# Nanobody substitutions at an interface with tissue inhibitor of metalloproteinase

The target is tissue inhibitor of metalloproteinase.

Target sequence: MKNQFLKKILLLTTMLISFNSFACECITYAVVDGKSHKELKLEASFEYATIIFYGNYIGNGKFESIKIYRGKKMLLNKKLIEEKDVRTNCDYYFEKNKKYLVFGKIDENGKLQTSVCLSNSQIDNKSELKFVKKYLKK

Starting nanobody, numbered sequentially along the chain: QVQLVESGGGLVQPGGSLRLSCAASGFTISNSDMTWVRQAPGKGPEWIAVITSDGSINRTDSTKGRFTISRDNAKNTLYLQMTSLKPEDTALYYCAKVNMAFMIIEYRGPGTQVTVSS

Here is the predicted structure of the unmutated complex.
Amino acid sequence: MKNQFLKKILLLTTMLISFNSFACECITYAVVDGKSHKELKLEASFEYATIIFYGNYIGNGKFESIKIYRGKKMLLNKKLIEEKDVRTNCDYYFEKNKKYLVFGKIDENGKLQTSVCLSNSQIDNKSELKFVKKYLKK
Amino acid sequence: QVQLVESGGGLVQPGGSLRLSCAASGFTISNSDMTWVRQAPGKGPEWIAVITSDGSINRTDSTKGRFTISRDNAKNTLYLQMTSLKPEDTALYYCAKVNMAFMIIEYRGPGTQVTVSS
């Protein structure tokens, strides 16, 4: 009885793990015109994100904004930007006390949503962000 | 519960036309961003077109306007009208529910094979 119970739990766990262990599936791009997948992802991130900012991740889902490139109104010009609390397999991992260029949107509760499929990147120095002007078109 | 099932593929001569269908269940396609993607043997996936929840359409330049995405909200079905087919259009075509704001594929179907033989 105990071994059959453990087998049933293991089978259910295996099915749930397999179902929940799928990696985040991102929209992928065929390489065209000599552009890399990284460059195409960056272009799409600038096209579709409604929030773009540079900020310091201070932990617990919070950023101190340094510069807001897109979505100042939606962020209410706040210095503190907070991530949505719900976690998914598509969440981007931010390290505490590191600075990031962040792409995303603000949900109905004023919380930031983003993903690993956007071109979030750690950028140690603001001077490395000169390329952002190339992609920002109003 | 979410399911996408493509149909309408097959063998077609160059210059021919096909309409692919993607029947959706478990969600309402008019409230979603929907896309068609193709994958040829030995190549990476290539998105073809997206129709966003607000009805906006974006298409890849690679098909030169030969492919048109559309939807029928009453049937909860996505379409890809393909014309002037070429051998290089041979691929597995699948539809997907996506979130364009995050660039993620939330669900996709198993696909339908399109083969254009000269």

All structures and binding effects described here are computed predictions, and none comes from experiment.

## The CDR3 loop and neighbouring CDR2

Round 1 changes two binder CDR3 residues, Ala101 to Leu and Ile104 to Arg. Ala101 rests against target Lys105, and Ile104 against target Cys90, Ser115 and Cys117. Predicted affinity falls sharply, and the starting design remains the parent sequence. The variant has no reliable binding pose. A charge may suit the uncharged patch around the cysteines poorly, but the two effects cannot be separated.

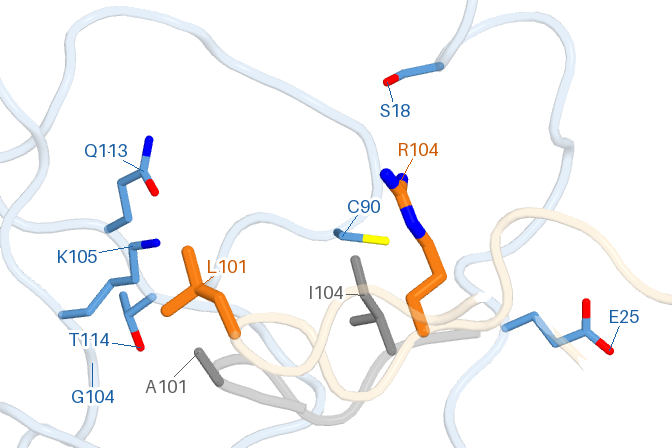
Ala101 to Leu and Ile104 to Arg near target Cys90 and Lys105, with old side chains gray, new ones orange and target residues blue. Each close-up shows one of several predicted models, with close polar atoms joined by dashes; the discussion ignores those that don't recur across predictions.

Round 2 takes binder Thr52, a CDR2 residue without a persistent target contact, to Phe. Predicted binding is essentially unchanged, and the substitution is not kept. The ring reaches target Tyr48, while binder Met103 and Ile105 lose their packing against target Ile27, which may offset the new contact.

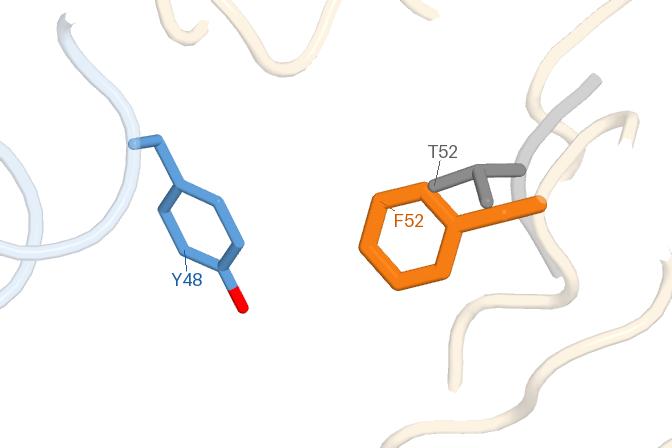
Thr52 to Phe beside target Tyr48.

In round 3, the substitution is binder Asp54 to Ser, at another CDR2 site lacking a stable contact. Predicted affinity holds level and the parent sequence stands. Serine does not engage the target either, which probably explains the indifference.

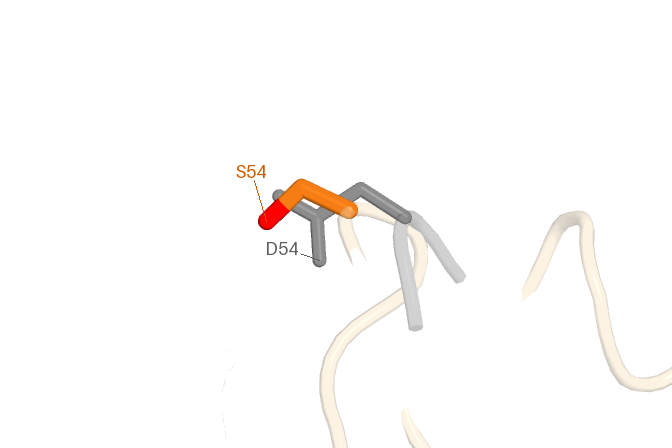
Asp54 to Ser, with no target residue close enough to show.

## CDR3 along the target's loops and strands

Round 4 combines binder Val98 to Leu with Phe102 to Trp. Val98 touches target Ile27, while Phe102 lies against target Lys105, Gln113 and Thr114 and makes a backbone hydrogen bond to target Ser115. The variant is a far poorer predicted binder and is discarded. It cannot be placed reliably on the target. Both side chains grow, so crowding at either site is plausible.

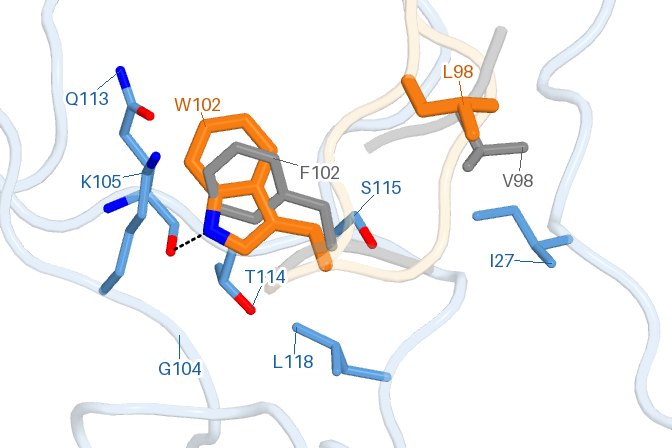
Val98 to Leu and Phe102 to Trp, with target Ile27, Lys105, Gln113 and Thr114.

Round 5 changes binder Met100 to Asp and Ile104 to Tyr. The methionine contacts target Ile27 and Tyr48, and the isoleucine covers target Cys90, Ser115 and Cys117. The modelled interface deteriorates severely, so neither is retained. No dependable pose emerges, perhaps because a carboxylate replaces a nonpolar contact or because tyrosine is too bulky for its site.

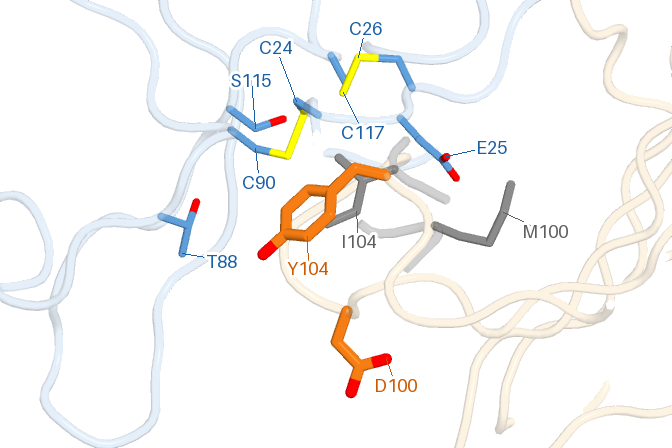
Met100 to Asp and Ile104 to Tyr, with target Cys90, Ser115 and Cys117.

Binder Val98 to Met and Ile105 to Lys make up round 6. Both original residues touch target Ile27, and Ile105 also lies along target Glu25 and Cys26, with a main-chain hydrogen bond to that glutamate. A large predicted loss rules the pair out. The binding geometry becomes uncertain. Although lysine could in principle pair with the glutamate, the longer side chains may disturb the close fit here.

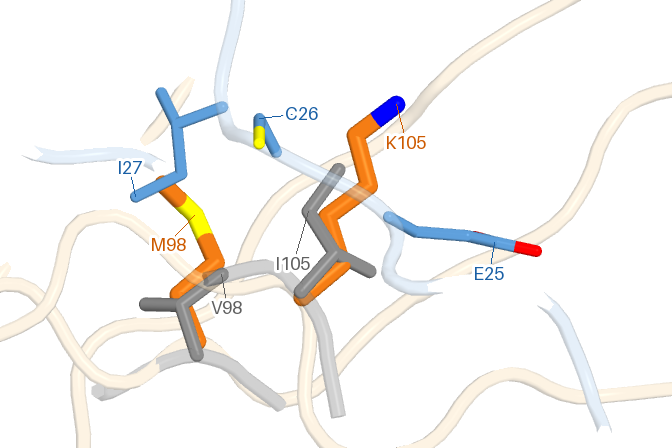
Val98 to Met and Ile105 to Lys beside target Glu25, Cys26 and Ile27.

Round 7 introduces binder Met100 to Ile, at the contact with target Ile27 and Tyr48, and binder Ala101 to Ile, at the contact with target Lys105. Predicted affinity barely moves, and the parent sequence stays. Of these contacts, only the one with target Ile27 disappears, suggesting that both sites accept other nonpolar shapes.

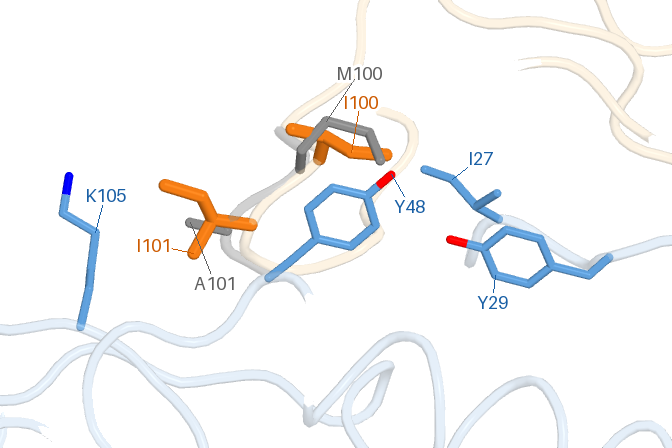
Met100 to Ile and Ala101 to Ile, with target Ile27, Tyr48 and Lys105.

In round 8, binder Phe102 to Tyr accompanies Ile105 to Tyr. The first site faces target Lys105, Gln113 and Thr114, and the second runs along target Glu25 through Ile27. The pair is predicted to impair binding greatly and is dropped. With no trustworthy pose, contacts cannot show whether the added hydroxyl at 102 or the new ring at 105 is responsible.

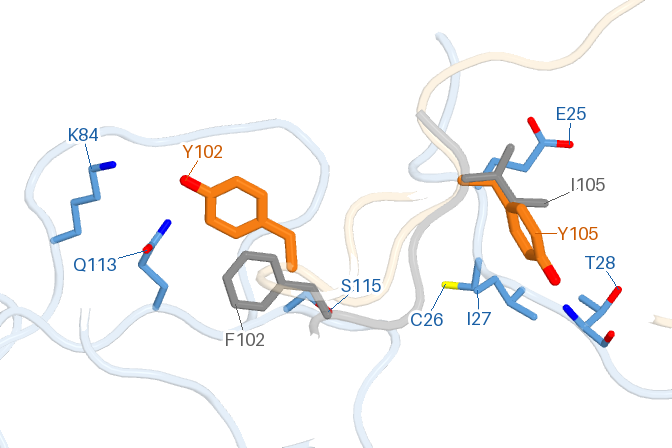
Phe102 to Tyr and Ile105 to Tyr, overlaid on the parent pose near target Glu25, Ile27, Gln113 and Ser115.

Round 9 tests binder Ile105 to His alone, at the same contact with target Glu25 through Ile27. Predicted affinity falls steeply, and histidine is rejected. This single change leaves the pose unresolved, suggesting that a flat, polar ring cannot replace aliphatic packing beside the backbone hydrogen bond.

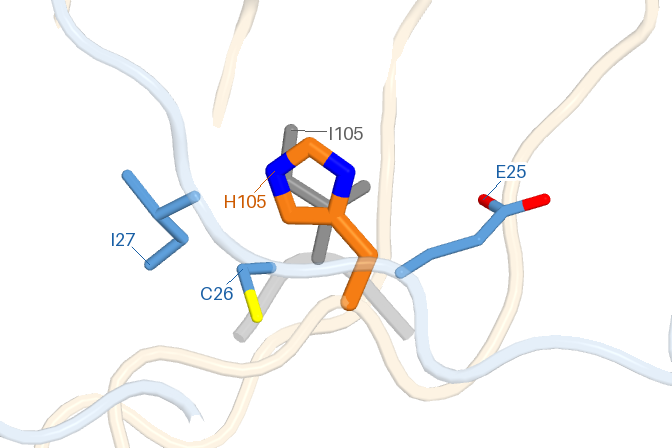
Ile105 to His beside target Glu25, Cys26 and Ile27.

Round 10 alters that contact with binder Ile105 to Leu. The modelled interface is about as good as before, and the parent sequence keeps isoleucine. Leucine preserves the backbone bond and packing with target Glu25, though not the contacts with target Cys26 and Ile27. Aliphatic character and similar size appear to matter more than exact branching.

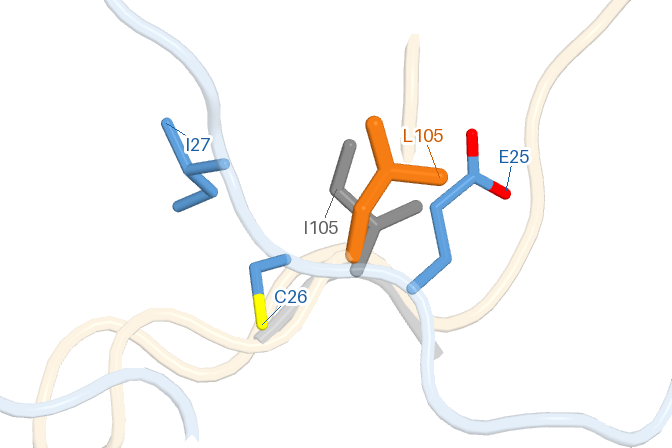
Ile105 to Leu beside target Glu25, Cys26 and Ile27.

Round 11 joins binder Ile104 to Arg with Ile105 to His, replacing the residues that meet target Cys90, Ser115 and Cys117 and target Glu25 through Ile27, respectively. The result is a much poorer predicted binder, which is set aside. Its placement is unreliable, as with His105 alone, so the round says little about arginine itself.

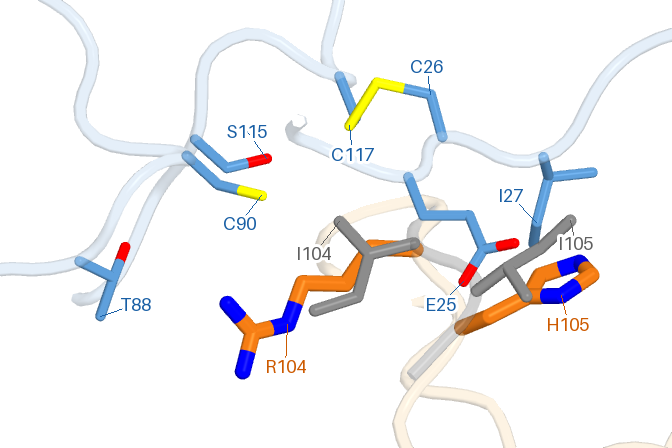
Ile104 to Arg and Ile105 to His, with target Glu25, Ile27, Cys90 and Cys117.

Round 12 changes binder Met100 to Phe, against target Ile27 and Tyr48, and binder Phe102 to Arg, against target Lys105, Gln113 and Thr114. There is no clear predicted gain or loss, and neither is adopted. Phe100 keeps both partners. Arg102 leaves target Lys105 but adds a hydrogen bond to the backbone of target Thr114. That bond may be offset elsewhere, as binder Glu46, Trp47 and Asn58 lose contacts with target Ala30, Tyr29 and Tyr48, respectively.

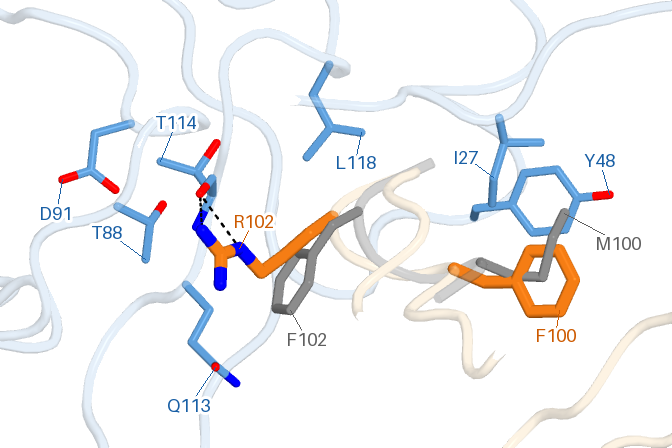
Met100 to Phe and Phe102 to Arg, with target Ile27, Tyr48, Gln113 and Thr114.

Round 13 makes one substitution, binder Phe102 to Leu, where the ring meets target Lys105, Gln113 and Thr114. Predicted affinity rises sharply, and this variant becomes the parent sequence. Leucine touches the same residues and keeps the backbone hydrogen bond to target Ser115, so its contacts do not explain the gain. A smaller aliphatic side chain may let the loop settle more comfortably.

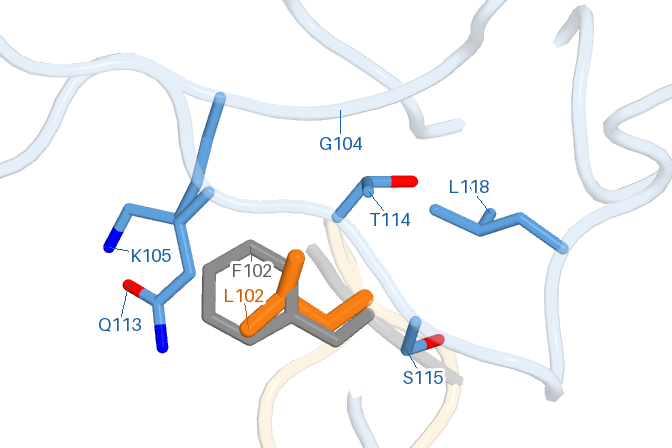
Phe102 to Leu among target Lys105, Gln113, Thr114 and Ser115.

## The middle of CDR3 and the other CDRs

Round 14 changes binder Met103 to Ile and Ile104 to His. In the new parent sequence, Met103 touches target Ala44, Cys117 and Leu118 and shares a main-chain hydrogen bond with target Ile27, while Ile104 meets target Cys90 and Cys117. The modelled interface deteriorates greatly, and both are discarded. Ile103 keeps the bond but trades packing on target Cys117 for Ile27. His104 still touches both cysteines, and binder Ile105 loses target Cys26. Branching at 103 or polarity at 104 may shift the loop.

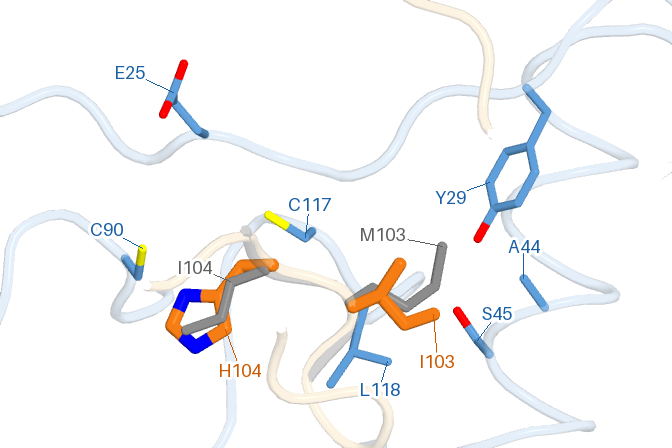
Met103 to Ile and Ile104 to His, with target Ala44, Cys90, Cys117 and Leu118.

Round 15 pairs binder Thr52 to Phe with Met103 to Gly. Thr52 has no lasting contact, whereas Met103 reaches target Ala44, Cys117 and Leu118. The combination is predicted to improve binding, and both substitutions join Leu102 in the parent sequence. Phe52 lies against target Tyr48, and Gly103 gives up the side-chain packing but retains the backbone bond to target Ile27. Because Phe52 alone is neutral in round 2, glycine may help the loop accommodate it, but the parent sequences differ and neither substitution can take sole credit.

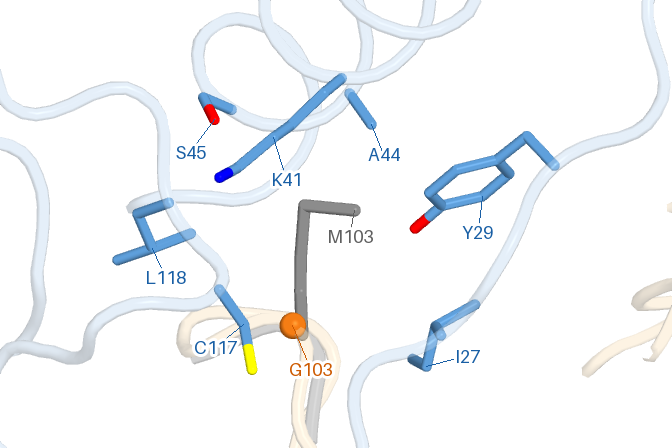
Met103 to Gly, with target Ile27, Ala44, Cys117 and Leu118.

In round 16, binder Ala101 to Gly removes the methyl group from a residue touching target Lys105. Predicted binding stays much the same, and alanine is retained. Glycine only grazes target Tyr48, Ala49, Gly104 and Leu118, suggesting that the lysine contact contributes little.

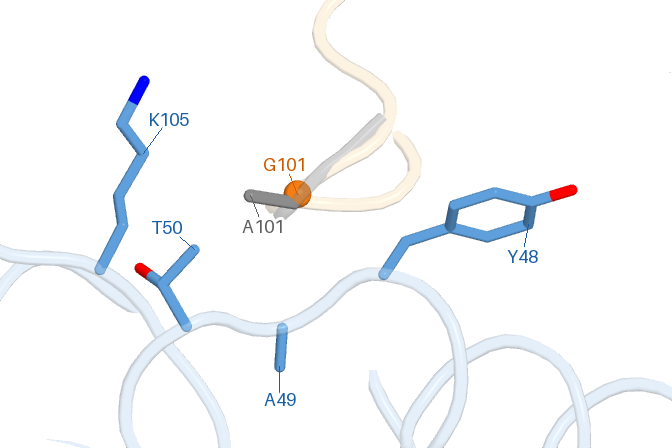
Ala101 to Gly near target Tyr48, Ala49 and Lys105.

Round 17 changes binder Asn58 to Leu, replacing a CDR2 residue that hydrogen bonds to target Tyr48. Predicted affinity falls, so asparagine stays. Leucine rests against the tyrosine but has no polar group to offer it, and packing apparently does not make up for the lost bond.

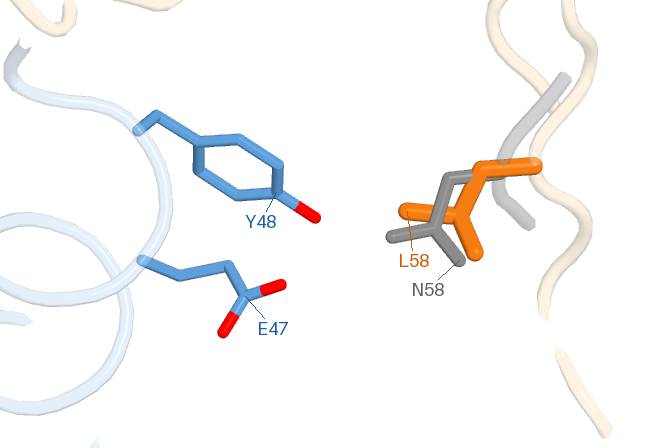
Asn58 to Leu beside target Glu47 and Tyr48.

Round 18 takes binder Asp33, a CDR1 residue with no consistent target contact, to His. The variant is a poorer predicted binder and is not kept. Histidine also makes no stable contact, leaving the loss unexplained, although an indirect effect on charge or loop shape is possible.

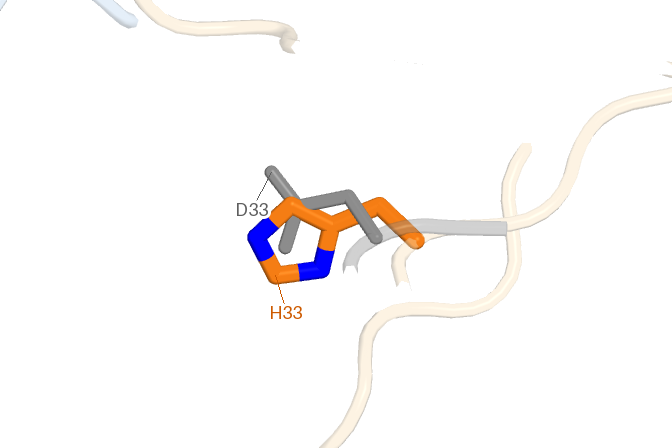
Asp33 to His, with no target residue near enough to draw.

## What the predictions favor at this site

The best design carries Thr52 to Phe, Phe102 to Leu and Met103 to Gly. It is a far better predicted binder than the starting nanobody, and its interface is modelled with confidence.

Final sequence: QVQLVESGGGLVQPGGSLRLSCAASGFTISNSDMTWVRQAPGKGPEWIAVIFSDGSINRTDSTKGRFTISRDNAKNTLYLQMTSLKPEDTALYYCAKVNMALGIIEYRGPGTQVTVSS

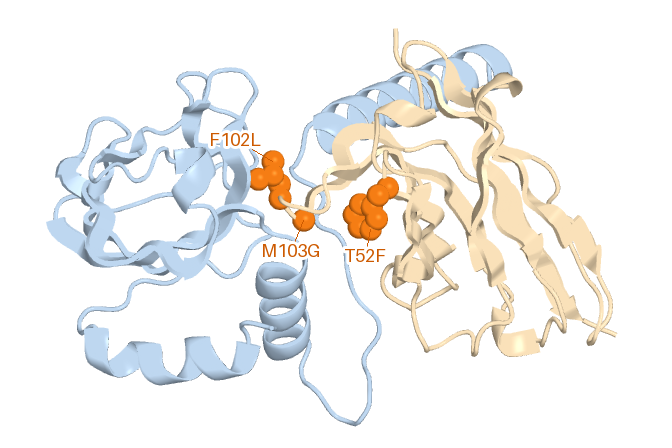
The whole final complex, with the target pale blue, the binder pale orange and side chains that differ from the start as orange spheres.

The predictions favor a CDR3 held by its backbone, with hydrogen bonds from binder Leu102, Gly103 and Ile105 to target Ser115, Ile27 and Glu25, respectively. Around these bonds they prefer moderately sized aliphatic side chains: leucine at 102, isoleucine or leucine at 105, and the original Val98 and Ile104, whose replacements are tested only in pairs. Binder position 103 needs no side chain when Phe52 and Leu102 are present, and positions 100 and 101 tolerate several nonpolar residues.

Beyond CDR3, the favored design meets target Tyr48 with a ring at binder position 52 and a hydrogen-bonding asparagine at 58. In the framework, binder Glu46 and Trp47 engage target Ile27 through Ala30, and binder Arg108 forms a salt bridge with target Glu25, although none of these is varied.

The predictions argue against histidine at binder positions 105 and 33 and leucine at 58. Less certainly, since the evidence comes from paired substitutions, they also disfavor larger residues at 98 and charged or aromatic ones at 104 and 105.